# Tuning a nanobody against a cold-shock protein

The target is a cold-shock protein from Pseudomonadota.

Target sequence: MIKGTVKWFNATKGFGFIQPDDGGKDAFVHISAVERAGISHLIEGQKIQFDLVTDGRSGKLSAENLKQVD

Starting nanobody, numbered sequentially rather than by an antibody scheme: EVQLVESGGGVVQPGGSLRLSCAASGFSLSFAINYWYRQAAGIERELIASITSDGITLYVDSVKGRFTISRDNSENTMYLQMNSLRAEDTGLYYCASLRLYDGDDGNDFDFYWGQGTLVTVSS

Co-folded model of the target and the binder:
């Protein structure tokens, strides 16, 4: 599980990006992953933990299994 | 040239059903994340449903159990089945597609909009 910082999240469009804290490509996050985690919203600068998962059709990496960090 | 063309809108009575279609050209829906939005008069466009490239769906609470998003990759078309329609469902319905590219930062994407199809629910 990776720690990162929410770069931005647009709830109207339903997606955003998380910047990994250890320096990697920004991770795409879809609103469905946010809702599956029971998180009401993501805001810029929020710390969050996640797994990187490859989308089996597109081959793109996305953030899944989100957990808020205290 | 990328195009998204909505169709299937119309006038329907409360409790009725409509099926909206969104035909894509210039790219494949199967590798995009696809969305339906709606816009009522005087309100900002709002997301109502989405389907990922892997087929994972999301619905806002106001449409859950009444609307179904689906995609037919062989026709490069996505659909919104709308059942149990209510007056508050009246509005312009837009499809949209998000394509992600192989960039090193979180701004390598395109987001395409359709032109909208009008749904009017009135008795």
């Amino acid at each position: 599980m990776i720690k990162g910082t929410v770069k931005w999240f647009n709830a109207t469009k339903g997606f955003g990006f998380i910047q990994p804290d250890d320096g990697g490509k920004d991770a795409f996050v879809h609103i469905s992953a946010v809702e599956r985690a029971g998180i009401s919203h993501l805001i810029e600068g929020q710390k969050i933990q996640f797994d990187l998962v490859t989308d089996g059709r597109s081959g793109k990496l996305s953030a899944e299994n989100l957990k808020q960090v205290d | 040239e990328v195009q998204l063309v909505e169709s299937g809108g119309g006038v329907v009575q409360p409790g009725g059903s409509l099926r909206l279609s969104c035909a894509a050209s210039g790219f494949s829906l199967s590798f995009a994340i696809n969305y339906w939005y709606r816009q009522a008069a005087g309100i900002e466009r709002e997301l109502i449903a989405s389907i990922t490239s892997d087929g994972i769906t999301l619905y806002v609470d106001s449409v859950k159990g009444r609307f179904t998003i689906s995609r037919d990759n062989s026709e490069n078309t996505m659909y919104l089945q709308m059942n149990s329609l209510r007056a508050e469902d009246t509005g312009l319905y837009y499809c949209a597609s998000l394509r992600l590219y192989d960039g090193d930062d979180g701004n390598d994407f395109d987001f395409y909009w359709g032109q909208g199809t009008l749904v009017t629910v009135s008795s």

All structures and binding outcomes here are computed, not measured.

## The target's helix and the binder's CDR3

Step 1. The binder's Leu58, in CDR2, rests against the target's helical residues Ile31, Ser32 and Glu35. What does the mutation L58Y do?

Prediction: Predicted affinity increases, and L58Y enters the parent sequence, on which later steps build. Tyr58 meets the same residues, so its broader ring may simply cover them better.

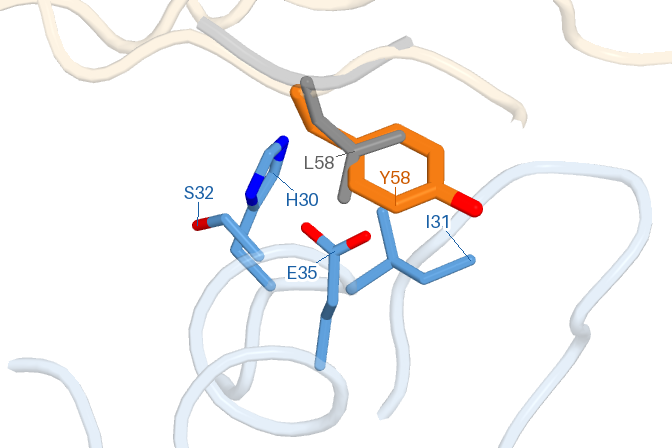
L58Y, with the old side chain gray, the new one orange, and target residues His30, Ile31, Ser32 and Glu35 blue. Only one of the repeated predictions is pictured each time, with dashes for its possible hydrogen bonds; the text goes by what most predictions agree on, which may be fewer bonds.

Step 2. In CDR3, Asp105 shares a backbone hydrogen bond with the target's Asp26. How does D105Y fare?

Prediction: Predicted affinity holds about level, so the parent sequence stands. Tyr105 reaches the target's Phe17, Phe28, Lys60 and Leu61, but the binder's Asn107 loses contacts, perhaps cancelling the gain.

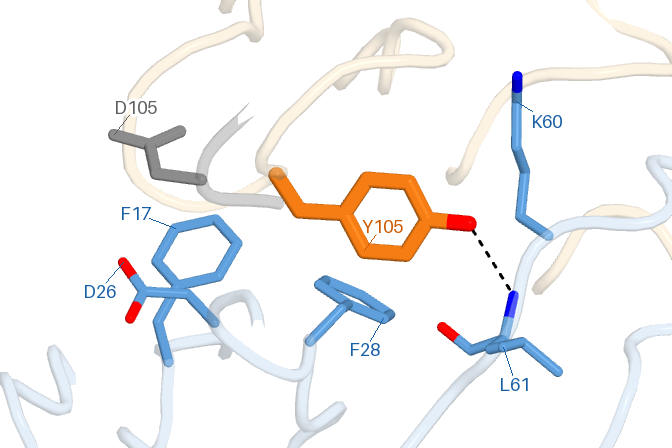
D105Y near target Phe17, Phe28, Lys60 and Leu61, with the old binder overlaid on the new pose.

Step 3. The binder's Ser50 hydrogen-bonds to target His30, and its Leu100 lies against target Phe28 and Lys60. What follows from S50A with L100F?

Prediction: Predicted affinity decreases sharply, and both are dropped. Ala50 cannot make the hydrogen bond, while Phe100 keeps leucine's partners. The missing hydroxyl, the added bulk or both could be responsible.

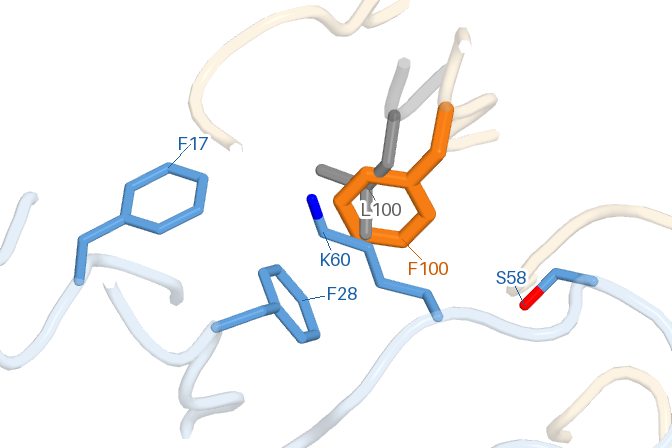
L100F beside target Phe17, Phe28, Ser58 and Lys60.

Step 4. The binder's Tyr101 only grazes the target's Lys60. Does Y101L matter?

Prediction: There is little change in predicted affinity, and Tyr101 stays. Leucine is just as peripheral, which suggests neither side chain contributes much.

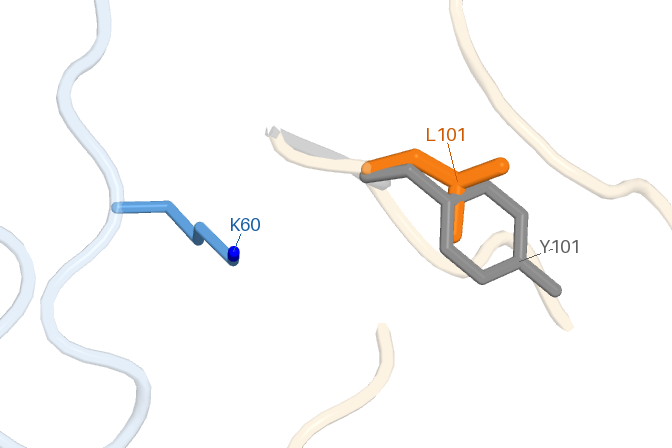
Y101L beside target Lys60.

Step 5. The binder's Tyr58 covers the target's helix, and its Asp104 brushes target Lys25. What happens with Y58L plus D104S?

Prediction: The pair decreases predicted affinity and is discarded. Leu58 still meets the helix, and Ser104 touches target Phe17. Undoing step 1 is the likely cost, though D104S is not tested alone.

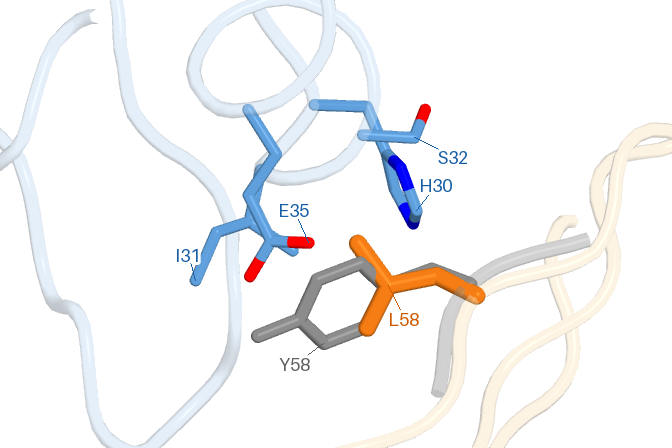
Y58L against target Ile31, Ser32 and Glu35.

## Around the aromatic face and His30

Step 6. Leu98, in CDR3, sits on the target's Phe15 and Phe28. How does its isomer do in L98I?

Prediction: Predicted affinity decreases, so leucine remains. Ile98 touches the same rings, but branching nearer the backbone may fit them less well or shift the loop.

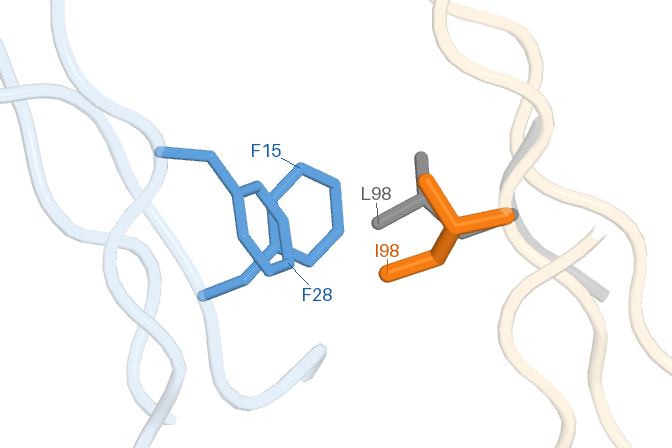
L98I against target Phe15 and Phe28.

Step 7. In the parent sequence, Asp102 makes only light contact with target Lys60. What is the effect of D102Q?

Prediction: A decrease in predicted affinity leaves Asp102 in place. Gln102 touches the lysine just as lightly, so the loss may be electrostatic: opposite charges attract even without close packing.

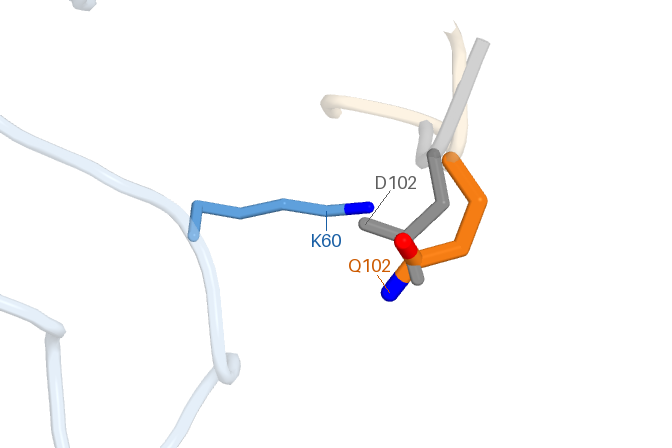
D102Q near target Lys60.

Step 8. Tyr35, in CDR1, leans on the target's Gly14 and His30. What does Y35Q bring?

Prediction: This mutation increases predicted affinity and joins the parent sequence. Gln35 hydrogen-bonds to target His30, which gives up its bond to the binder's Ser50. Bonds also appear to the target's loop at Asp55, Arg57 and Ser58, suggesting that the slimmer side chain lets the binder settle differently.

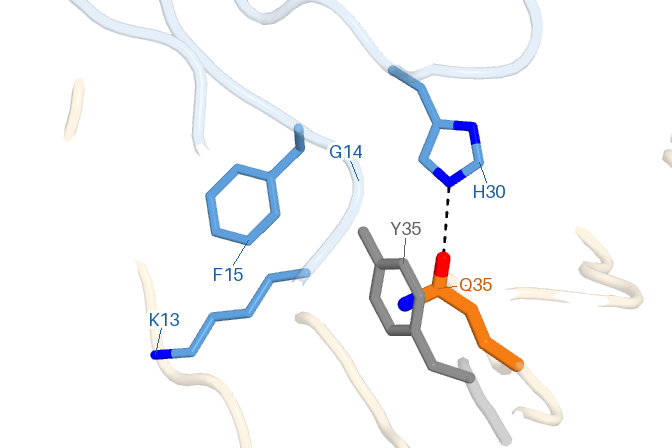
Y35Q among target Lys13, Gly14, Phe15 and His30.

Step 9. Nearby in CDR1, Ile33 contacts the target's Phe28. What about I33Y?

Prediction: Predicted affinity decreases, and Ile33 is retained. Tyr33 adds contact with target His30, but the binder's Ser53 and Asp54 lose backbone bonds to target Asp55. The larger ring may nudge CDR2 out of position.

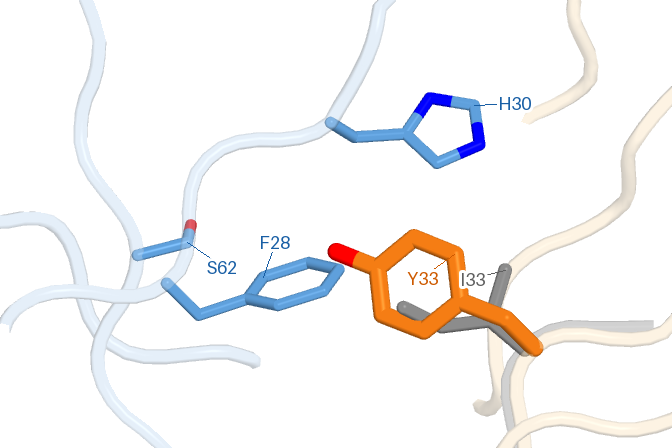
I33Y beside target Phe28, His30 and Ser62.

## The flanking loops and Trp8

Step 10. The binder's Asp104 sits at the fringe of target Lys25. How does D104W compare?

Prediction: Predicted affinity is essentially unchanged, and the mutation is not kept. Trp104 lies along target Gly24 and Lys25 and bonds to Asp26 backbone to backbone. Neighboring CDR3 contacts disappear, so this may be an even trade.

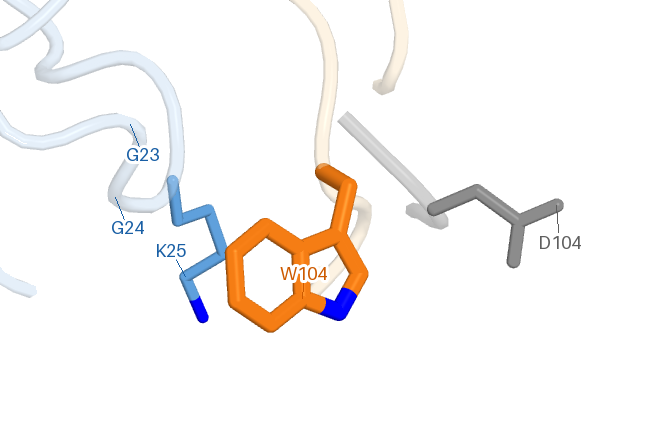
D104W near target Gly23, Gly24 and Lys25.

Step 11. The binder's Ser53 hydrogen-bonds to target Asp55 and Ser58 and touches Arg57, while its Phe109 nestles among target Trp8, Phe15 and Phe17. What do S53E and F109W do together?

Prediction: Together they decrease predicted affinity, and neither is kept. Trp109 adds contact with target Lys13. Glu53 forms a salt bridge with target Lys60, but loses serine's bonds and sits near the negative Asp55. That repulsion is a plausible cause, though the two mutations cannot be separated.

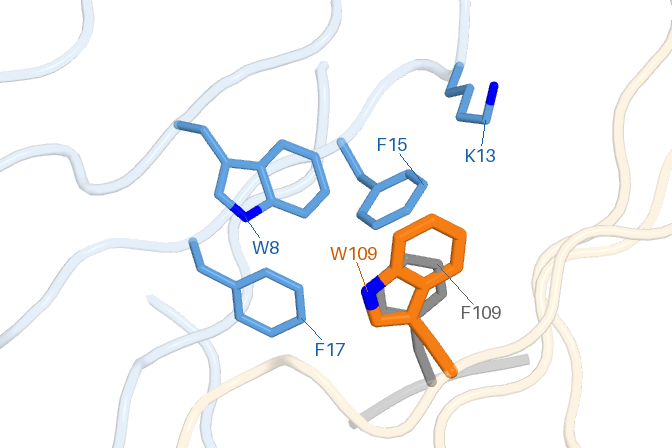
F109W among target Trp8, Lys13, Phe15 and Phe17.

Step 12. Gly106, in CDR3, skims the target's Phe17, Lys25 and Asp26. What comes of G106R?

Prediction: Predicted affinity hardly moves, so glycine stays. Arg106 finds no lasting partner, and its charge probably goes unused.

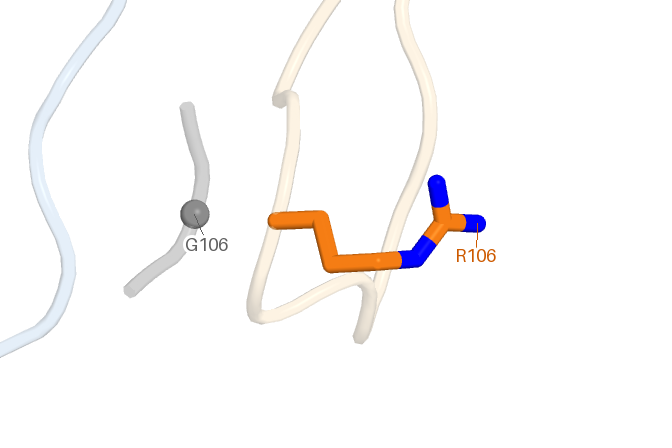
G106R, with the old binder overlaid on the new pose and no target residue near enough to draw.

Step 13. The binder's Leu100 touches target Phe28 and Lys60, and its Asp104 just reaches target Lys25. Where do L100I and D104Q lead?

Prediction: They leave predicted affinity about the same and are set aside. Ile100 keeps only target Phe28, and Gln104 remains marginal. An aliphatic contact with that ring may be enough at position 100.

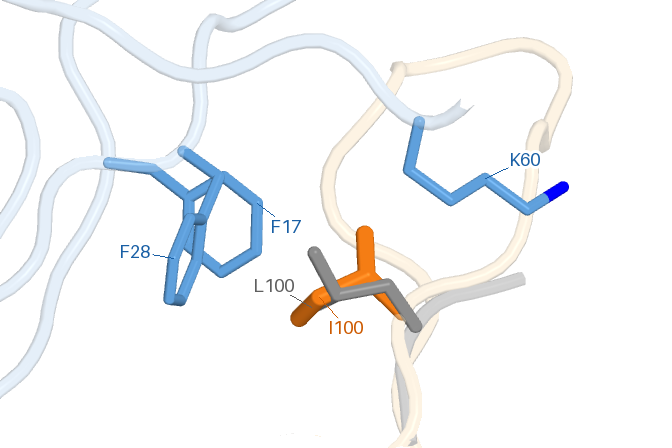
L100I near target Phe17, Phe28 and Lys60.

Step 14. Asn107, in CDR3, rests on the target's Phe17 and hydrogen-bonds to its Asp26. How does N107W fare?

Prediction: Predicted affinity decreases, and the parent sequence stands. Trp107 spreads across target Phe17, Lys25, Asp26 and Lys60, yet CDR2 loses bonds to target Asp55 and Ser58. Bulk here may unsettle another part of the interface.

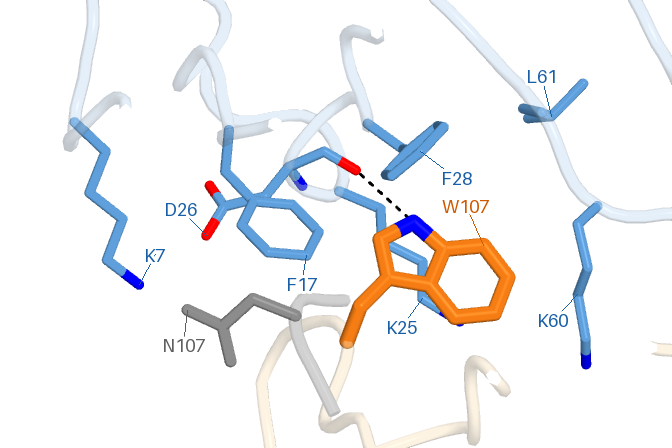
N107W among target Phe17, Lys25, Asp26 and Lys60.

Step 15. The binder's Ser53 holds the target's Asp55 loop, and its Asn107 engages target Phe17 and Asp26. What results from S53T with N107T?

Prediction: A large decrease in predicted affinity rules the pair out. Thr53 still bonds to target Asp55 but no longer to Ser58, and Thr107 has no stable target contact. Loosening two sites at once may explain the size of the loss.

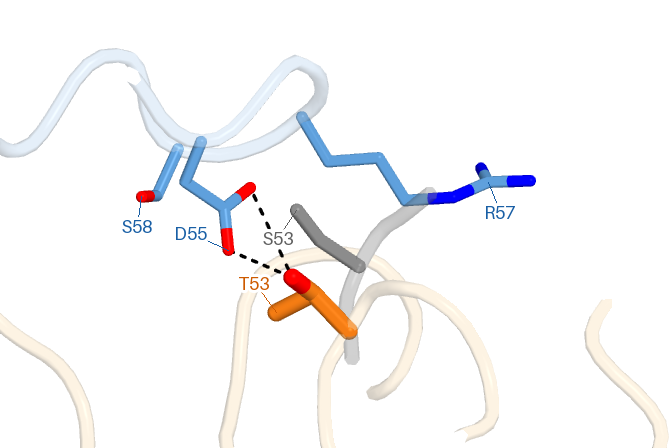
S53T beside target Asp55, Arg57 and Ser58.

Step 16. The binder's Asp105 and Asn107 both hydrogen-bond to target Asp26, the former through its backbone. What happens with D105Y plus N107D?

Prediction: Predicted affinity increases, and both enter the parent sequence. Asp107 keeps target Phe17 and gains a salt bridge to Lys7 and a hydrogen bond to Trp8, apparently outweighing repulsion from Asp26. Tyr105 makes only faint contact. Since D105Y alone is neutral in step 2, N107D probably contributes more, although that comparison uses an earlier parent sequence.

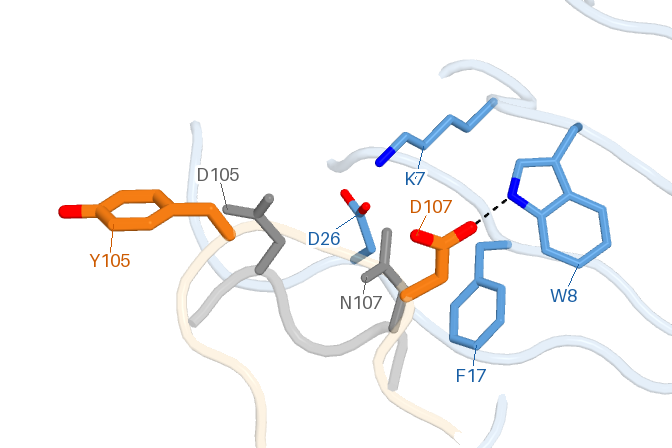
N107D and D105Y near target Lys7, Trp8, Phe17 and Asp26.

## The whole interface

The best design carries Y35Q, L58Y, D105Y and N107D. Its predicted affinity is far above the starting nanobody's, and its interface is modelled with confidence.

Final sequence: EVQLVESGGGVVQPGGSLRLSCAASGFSLSFAINQWYRQAAGIERELIASITSDGITYYVDSVKGRFTISRDNSENTMYLQMNSLRAEDTGLYYCASLRLYDGDYGDDFDFYWGQGTLVTVSS

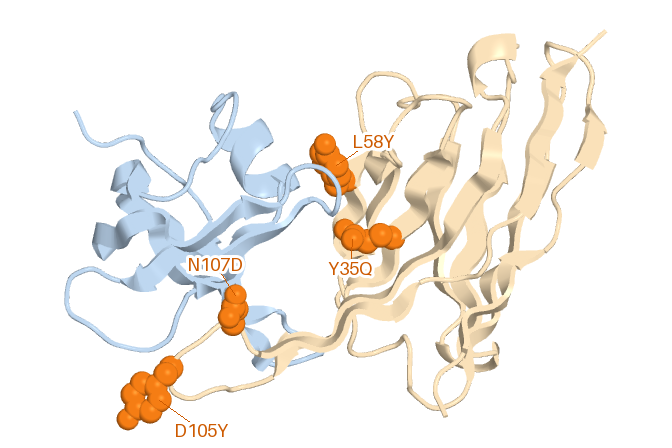
The final complex, with the target pale blue, the binder pale orange and the mutated side chains as orange spheres.

The predictions favor a binder that covers the target's Trp8, Phe15, Phe17 and Phe28 with hydrophobic side chains, here Ile33, Leu98, Leu100, Phe109 and Phe111. Around that core, they favor tyrosine at 58 on the target's helix, glutamine at 35 for target His30, and aspartate at 102 and probably 107 for target Lys60 and Lys7. Small, hydrogen-bonding serines at 50 and 53 appear worth keeping, though that evidence comes from paired mutations.

They disfavor large rings at binder positions 33 and 107, isoleucine at 98 and loss of the charge at 102. Single mutations at 101, 104, 105 and 106 make little difference. On this target, extra contact from a bigger side chain tends not to raise predicted affinity when it costs hydrogen bonds elsewhere.